Biochemist: The target is a YlxP-like protein from Chloroflexota: MTVGLLSLHILIPGCRSLKEKRSRIKPLIARLRKEFNVSVAEMDYQDTWQEALLMVATVSNHQDHSQRSLQAVTDWIERCWPDVTIVNDTYEFL

The starting antibody Fv, numbered sequentially along each chain, is: VH: EVQLQQSGPELVKPGASVKISCKASGYTFTDYFMNWVKQSPEKSLEWIGEMYIGYRKITYNQNFKAKATLTVDQSSSTAYMQLKSLTSEDSAVYYCARSGVGYDPDSQYGMDVWGTGTTVTVSS VL: DIQMTQSPASLSASVGATVTITCRTSENIFGFLAWYQQRQGKSPQLLVYAASNLADGVPSRFSGSGSGTQYSLKINSLQSEDVARYYCQHILRADVTFGGGTQLEIK

In silico complex, binder last:
Amino acid sequence: MTVGLLSLHILIPGCRSLKEKRSRIKPLIARLRKEFNVSVAEMDYQDTWQEALLMVATVSNHQDHSQRSLQAVTDWIERCWPDVTIVNDTYEFL
Amino acid sequence: EVQLQQSGPELVKPGASVKISCKASGYTFTDYFMNWVKQSPEKSLEWIGEMYIGYRKITYNQNFKAKATLTVDQSSSTAYMQLKSLTSEDSAVYYCARSGVGYDPDSQYGMDVWGTGTTVTVSS
Amino acid sequence: DIQMTQSPASLSASVGATVTITCRTSENIFGFLAWYQQRQGKSPQLLVYAASNLADGVPSRFSGSGSGTQYSLKINSLQSEDVARYYCQHILRADVTFGGGTQLEIK
Repeated sequence: MTVGLLSLHILIPGCRSLKEKRSRIKPLIARLRKEFNVSVAEMDYQDTWQEALLMVATVSNHQDHSQRSLQAVTDWIERCWPDVTIVNDTYEFL
Repeated sequence: EVQLQQSGPELVKPGASVKISCKASGYTFTDYFMNWVKQSPEKSLEWIGEMYIGYRKITYNQNFKAKATLTVDQSSSTAYMQLKSLTSEDSAVYYCARSGVGYDPDSQYGMDVWGTGTTVTVSS
Repeated sequence: DIQMTQSPASLSASVGATVTITCRTSENIFGFLAWYQQRQGKSPQLLVYAASNLADGVPSRFSGSGSGTQYSLKINSLQSEDVARYYCQHILRADVTFGGGTQLEIK
């Protein structure tokens, strides 16, 4: 059994308030949970308007499956969510 | 009514270039991707690339990077694809097709509206 | 690139029959699969998105199903206007790929 963790550092260009940031990020988090069946949380830096750190978690019997699932999350955001930019994606397996 | 109207058929010689237009109407042009698709005479479909119009973010199929150039005129709601260095293998019907973004809850993700098609014939 | 294997390449069935077209993918595409119908001389039209959702205006005799690496399009009560070529497509990432297509005929 492997727990896969993906740390996503994203930029939210033109974001001008914490309220606006939440309105841009909340739908992304909801869609990731729905489409990939993953756990997602916004981590530290909640006071920064144009950046967010998201943690994505999944469980699998095999590390390769967990890695492919988390890579699919990153790839999908880059293709389907042009409103944000991923500046760093870090993968850990426990 | 959402429509994508493409330019008419092209008959061209090998080595030439063509520029195909796709005029959008009935929706907010900048909120969608515009895709381009090649349909061969054998009916296979190949994705050429897409542009998210709002930020002019372009992604090409690697096989078409040297062949196709995507541009846009936002003021006329018109997308363009230029094909260069044409050969007989480029003879096909070319479609534009819009697709939605992930943050639109009404998005169908797929290519939900297709253009009328533009036939390109490269003659020897 | 994600390989899309569509089968059968062609099929023939009677009006009123139920037919199934399959699409197998080389990797999990997480339900990011679409089905298109193309009638002779027309542009493709979206039938199904996200594996199982019918596009607006599509008759309920069409249905999509599947997950992971296997997906199906089912047509119940086949009608003569369903003569067309059908394609699957993944839309998970930037290597967008179509299946090879299935030609449906009425016998």

Structural biologist: All structures and binding changes here are computed predictions, not measurements.

Biochemist: The first candidate has heavy-chain F33W and light-chain I91L. Phe33 rests on target Pro82, while Ile91 grazes target Arg79 and Cys80. What is the expected outcome?

Structural biologist: Binding likely improves, and both swaps enter the incumbent. Trp33 keeps Pro82, lies against Arg79 and hydrogen-bonds to its backbone, which phenylalanine cannot do. Leu91 still only grazes. Heavy-chain Tyr109 loses its contact with target Trp76, and light-chain Arg93 its backbone hydrogen bond to Arg79. The indole may outweigh those losses, but neither swap is isolated.

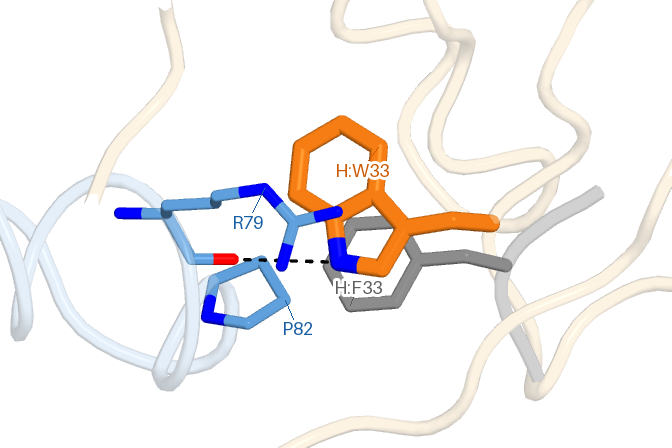
Heavy-chain F33W beside Arg79 and Pro82, with the old side chain gray, the new orange and target residues blue. In every panel, a dashed line is a polar contact in that particular model; the discussion ignores those that don't recur across predictions.

Biochemist: Next come light-chain F30I and L92V. Phe30 touches target Phe36, Ser69 and Ala72; Leu92 touches Phe36, Ala72 and Trp76. Is binding diminished?

Structural biologist: Yes, greatly, in the prediction, and no reliable pose emerges. Both replacements are smaller and beta-branched, so they may underfill this hydrophobic patch.

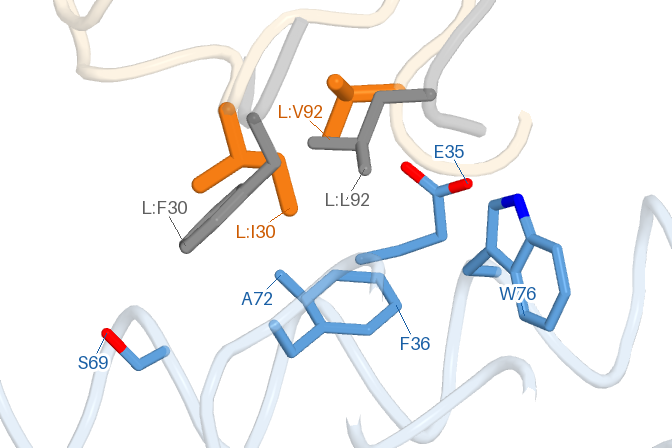
Light-chain F30I and L92V on the earlier pose, near target Phe36, Ala72 and Trp76.

Biochemist: Take heavy-chain G102R with light-chain F30Y and L91F. Gly102 shares a backbone hydrogen bond with target Cys80, Phe30 lies on the Phe36 patch, and Leu91 skims Arg79. Does this bind less or more avidly?

Structural biologist: Far less avidly, by prediction, with no dependable placement. Every swap adds bulk, and arginine may crowd glycine's close backbone approach.

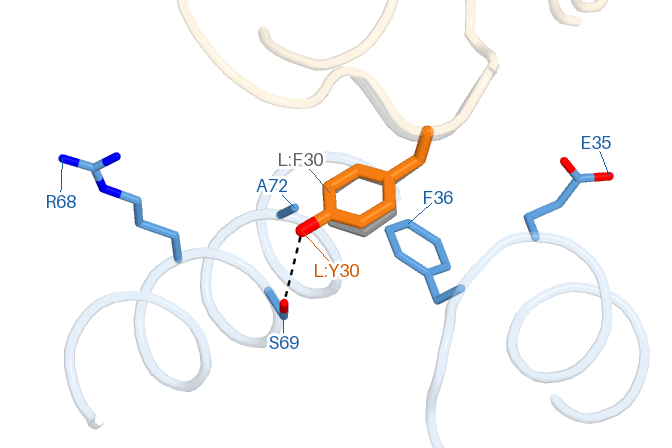
Light-chain F30Y near target Phe36, Ser69 and Ala72.

Biochemist: Now heavy-chain Y55H, Y103V and Y109S, plus light-chain L92F. Tyr55 meets target Pro82 and Asp83, Tyr103 spans Trp81 to Asp83, Tyr109 hydrogen-bonds to Arg31, and Leu92 adjoins Trp76. Is the association less stable?

Structural biologist: Yes, much less, as modelled, and the pose is uncertain. Shrinking the tyrosines probably sacrifices contact surface, while Phe92 may overfill its space.

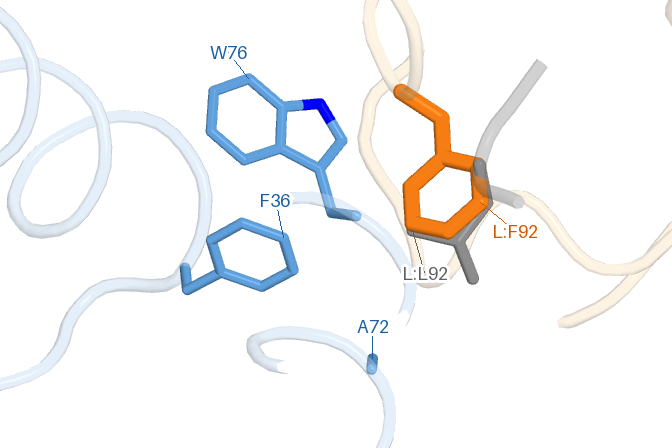
Light-chain L92F near target Phe36, Ala72 and Trp76.

Biochemist: Consider heavy-chain E50Y and Y103E with light-chain F30L and R93V. Glu50 forms a salt bridge with target Arg79, Tyr103 covers Trp81 to Asp83, Phe30 meets Phe36, and Arg93 lies against Asp75. What is expected?

Structural biologist: Binding is likely severely impaired, with no trustworthy pose. The swaps remove charges complementary to Arg79 and Asp75 and put an acid near Asp83, so electrostatics may contribute.

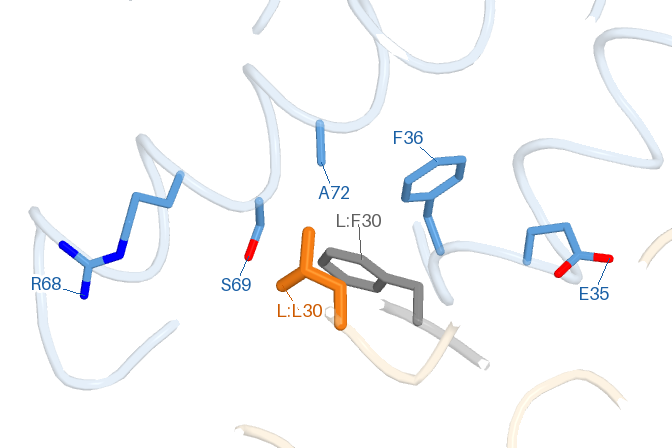
Light-chain F30L near target Phe36, Ser69 and Ala72.

Biochemist: What about heavy-chain Y52N and S99I with light-chain F32L and A94L? Tyr52 touches target Pro82, and Phe32 touches Glu35, Phe36 and Trp76. Ser99 and Ala94 only brush Arg79. Is binding diminished?

Structural biologist: Yes, predicted binding falls sharply, and no firm pose appears. Flat rings suit proline and aromatic partners, so losing them is a plausible cause.

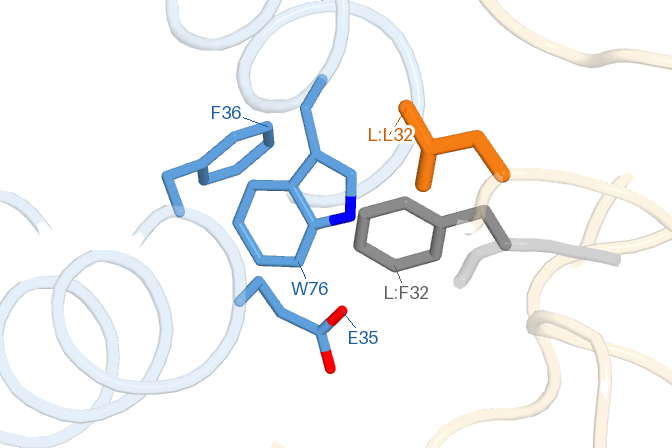
Light-chain F32L near target Glu35, Phe36 and Trp76.

Biochemist: Then heavy-chain V101T and Y103S. Val101 sits against target Pro82, and Tyr103 against Trp81, Pro82 and Asp83. Less avid or more?

Structural biologist: Less avid, in the prediction. Thr101, shaped like valine, keeps Pro82, but Ser103 reaches only Trp81. Reduced coverage of that target loop may be the cost in this background.

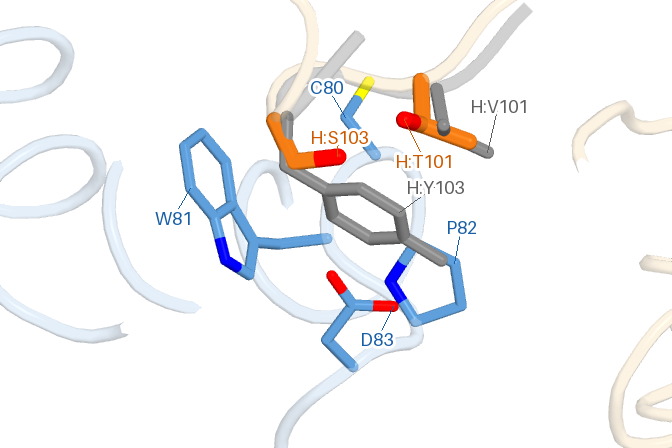
Heavy-chain V101T and Y103S beside target Trp81, Pro82 and Asp83.

Biochemist: Light-chain F30W and F32G follow. Both phenylalanines contact target Phe36, with Phe32 also reaching Glu35 and Trp76. Is the complex less stable?

Structural biologist: Yes, it is predicted to be far less stable, without a credible pose. Glycine presumably leaves a gap that a larger ring at position 30 cannot fill.

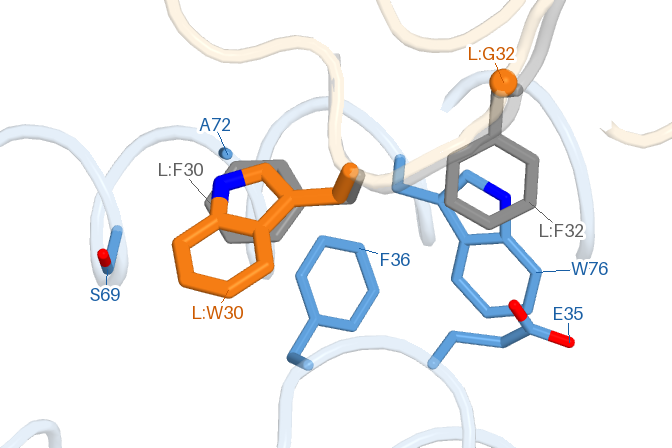
Light-chain F30W and F32G on the earlier pose, near target Glu35, Phe36 and Trp76.

Biochemist: Another pairs heavy-chain Y52D with light-chain R93K. Tyr52 leans on target Pro82, and Arg93 on Asp75. What is the expected effect?

Structural biologist: Binding is likely much impaired, and the placement is unresolved. Lysine preserves the charge, so I suspect trading a ring for an acid beside Pro82, though arginine's shape could matter too.

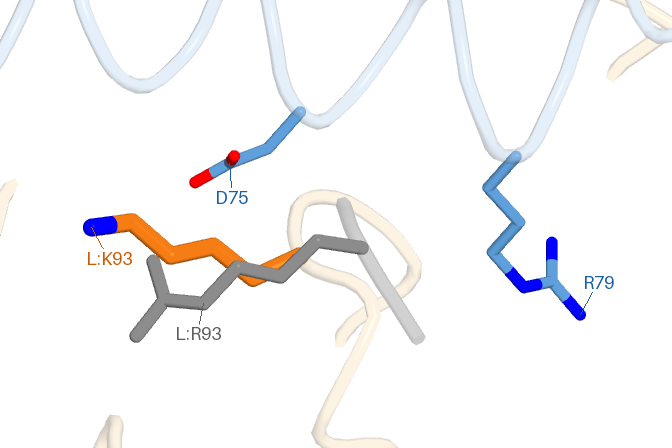
Light-chain R93K on the earlier pose, near target Asp75 and Arg79.

Biochemist: Now heavy-chain K57R and S99I. Lys57 hydrogen-bonds to the backbone of target Glu78, and Ser99 brushes Arg79. Is binding diminished?

Structural biologist: Yes, computed binding drops. Arg57 merely skirts Glu78, Pro82 and Val84, and Ile99 still only brushes Arg79. Heavy-chain Tyr109 gains contact with target Cys80 but gives up its hydrogen bond to Arg31. The lost hydrogen bonds may explain the decline.

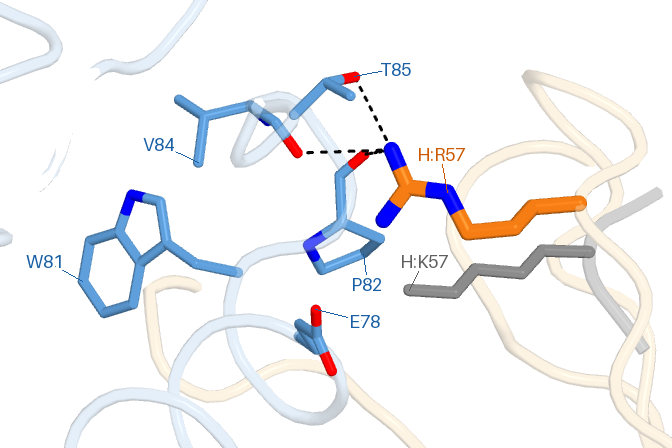
Heavy-chain K57R near target Glu78, Pro82 and Val84.

Biochemist: Take light-chain F30Y, F32Y and L91S. The phenylalanines sit against target Phe36, and Leu91 grazes Arg79 and Cys80. Less or more avid?

Structural biologist: Much less avid, as modelled, with no settled pose. Burying hydroxyls against a hydrophobic patch could be costly, though Ser91 may instead weaken the support for its loop.

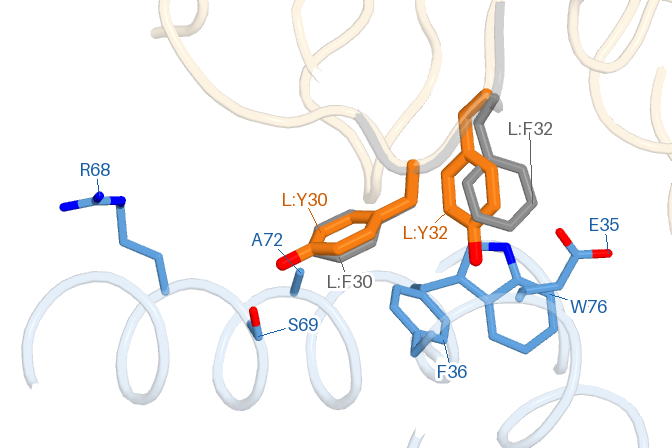
Light-chain F30Y and F32Y on the earlier pose, near target Phe36, Ala72 and Trp76.

Biochemist: Next, heavy-chain Y55F with light-chain F32Y, A51V and L91S. Tyr55 touches target Pro82 and Asp83, Phe32 meets Phe36 and Trp76, Leu91 skims Arg79, and Ala51 has no consistent contact. Is the association less stable?

Structural biologist: Yes, markedly so in the prediction, and the pose is unreliable. F32Y and L91S recur from the previous candidate, making them suspects without separating them.

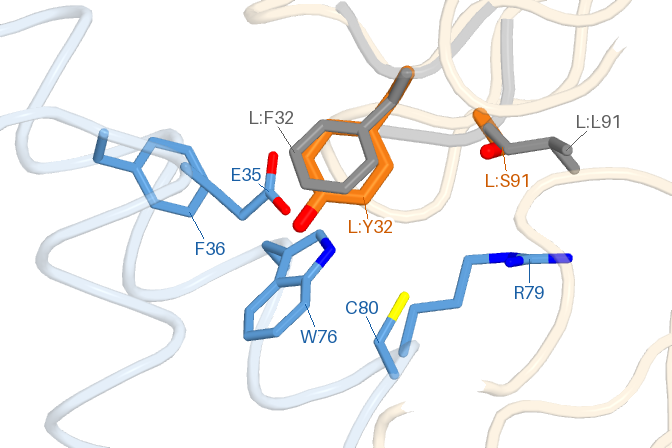
Light-chain F32Y and L91S on the earlier pose, near target Phe36, Trp76 and Arg79.

Biochemist: Consider heavy-chain V101G and Y109F with light-chain F32Y and L92F. Val101 contacts target Pro82, Tyr109 hydrogen-bonds to Arg31, and Phe32 and Leu92 share Phe36 and Trp76. What is expected?

Structural biologist: Binding is likely far weaker, with no convincing pose. Phe109 lacks a hydroxyl to offer Arg31, glycine removes contact surface, and the light-chain swaps may crowd Trp76.

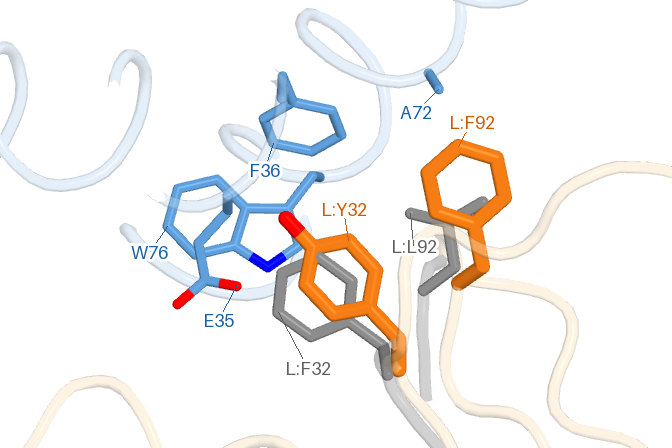
Light-chain F32Y and L92F on the earlier pose, near target Phe36 and Trp76.

Biochemist: Then heavy-chain Y52S with light-chain F30H and L91Y. Tyr52 rests on target Pro82, Phe30 on Phe36, Ser69 and Ala72, and Leu91 grazes Cys80. Is binding diminished?

Structural biologist: Yes, heavily, by prediction, and the placement is doubtful. Serine offers Pro82 little surface and histidine is polar for its patch, but I cannot apportion the loss.

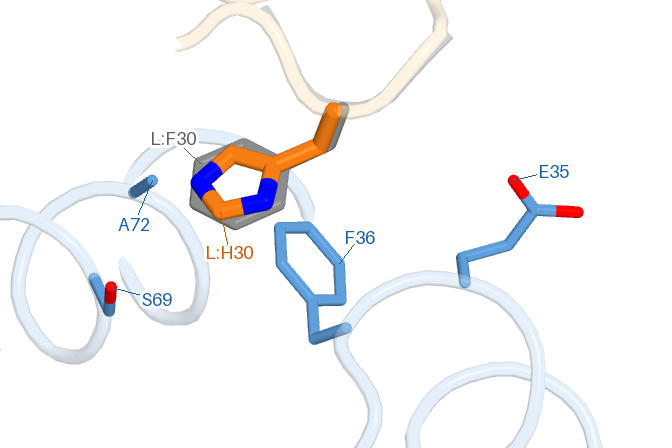
Light-chain F30H near target Phe36, Ser69 and Ala72.

Biochemist: Now heavy-chain E50K, G102R, Y103L and Y109N. Glu50 pairs with target Arg79, Gly102 hydrogen-bonds to Cys80, Tyr103 covers Trp81 to Asp83, and Tyr109 hydrogen-bonds to Arg31. Less or more avid?

Structural biologist: Far less avid, the prediction says, with no secure pose. Lys50 and Arg102 would bring positive charge near Arg79 and Arg31, so repulsion is plausible.

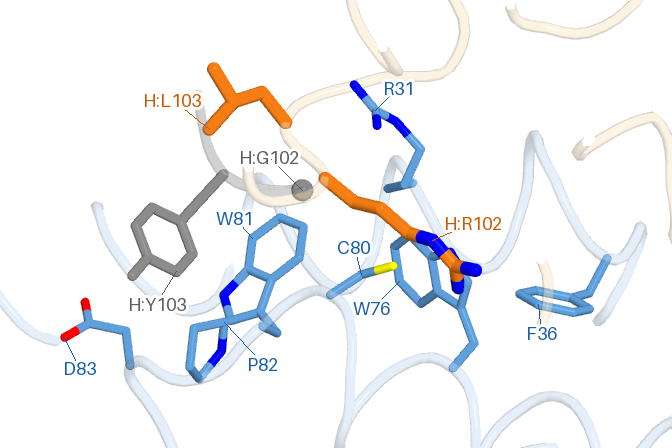
Heavy-chain G102R and Y103L on the earlier pose, near target Arg31, Cys80 and Trp81.

Biochemist: Take heavy-chain W33F, V101T and Y103S with light-chain D95P. Trp33 touches target Arg79 and Pro82 and hydrogen-bonds to the Arg79 backbone. Val101 meets Pro82, Tyr103 spans Trp81 to Asp83, and Asp95 has no lasting contact. Is the association less stable?

Structural biologist: No, it is predicted to become more stable, and all four swaps enter the incumbent. Phe33 and Thr101 touch Pro82, and Ser103 only Trp81. Pro95 makes no steady contact, but light-chain Leu91 gains a backbone hydrogen bond to Arg79, and light-chain Val96 settles against that arginine. V101T with Y103S lowered predicted binding earlier, so D95P, W33F or both apparently change the balance. Proline may stiffen the light-chain loop in a useful shape.

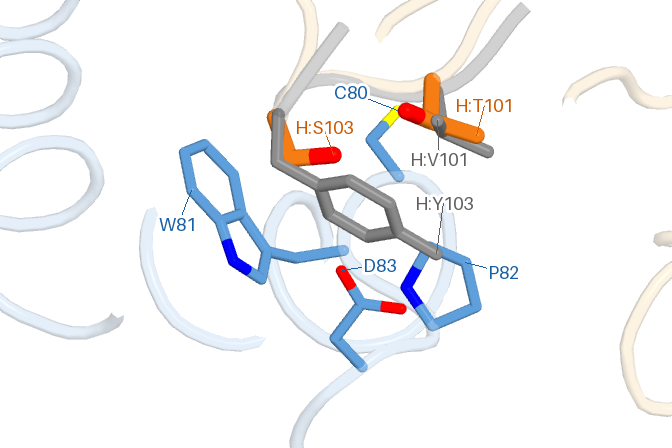
Heavy-chain V101T and Y103S near target Cys80, Trp81 and Pro82.

Biochemist: Next are heavy-chain M34I, S107A and Q108R. None of the old residues consistently touches the target. What is expected?

Structural biologist: Binding likely improves, and these swaps are kept. Ala107 just brushes target Arg31 and Glu35, while Ile34 and Arg108 make no steady contact. Heavy-chain Tyr109 gains a hydrogen bond to Glu35 and contact with Trp76, and heavy-chain Tyr55 gains contact with Asp83. The effect looks indirect, perhaps through loop shape, and no single swap can be credited.

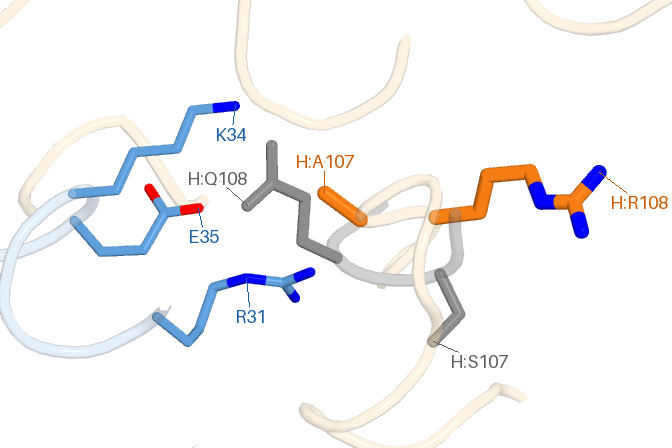
Heavy-chain S107A and Q108R near target Arg31, Lys34 and Glu35.

Biochemist: Which design is best overall?

Structural biologist: That last one, with a confidently modelled interface and predicted binding far above the start. It carries heavy-chain M34I, V101T, Y103S, S107A and Q108R, and light-chain I91L and D95P: VH: EVQLQQSGPELVKPGASVKISCKASGYTFTDYFINWVKQSPEKSLEWIGEMYIGYRKITYNQNFKAKATLTVDQSSSTAYMQLKSLTSEDSAVYYCARSGTGSDPDARYGMDVWGTGTTVTVSS VL: DIQMTQSPASLSASVGATVTITCRTSENIFGFLAWYQQRQGKSPQLLVYAASNLADGVPSRFSGSGSGTQYSLKINSLQSEDVARYYCQHLLRAPVTFGGGTQLEIK

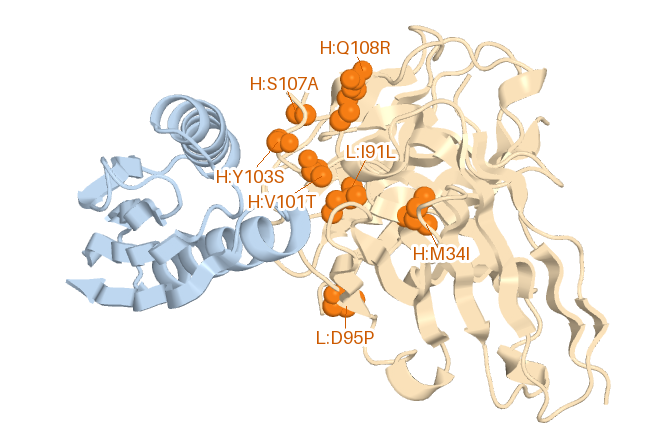
The final complex, with the target pale blue, the binder pale orange and side chains differing from the start as orange spheres.

Biochemist: What does this target want from a binder?

Structural biologist: The predictions favor hydrophobic cover for its helical patch of Phe36, Ala72 and Trp76, supplied by light-chain Phe30, Phe32 and Leu92. Target Pro82 suits aromatic neighbors, namely heavy-chain Phe33, Tyr52 and Tyr55, with compact Thr101 alongside.

Among the polar contacts, they favor heavy-chain Glu50 opposite target Arg79, and light-chain Arg93 by Asp75. On the heavy chain, Lys57 bonds to the target's Glu78 backbone, tiny Gly102 to Cys80 and Arg31, and Tyr109 to Arg31 and Glu35. The gains come from candidates that keep this core while changing residues around it, including loop positions with little direct contact.

They argue against resizing the light-chain hydrophobic trio or making it polar, removing the ring at heavy-chain 52, and placing positive charge at heavy-chain 50 or 102. Those swaps always come with others, so each warning is an inference.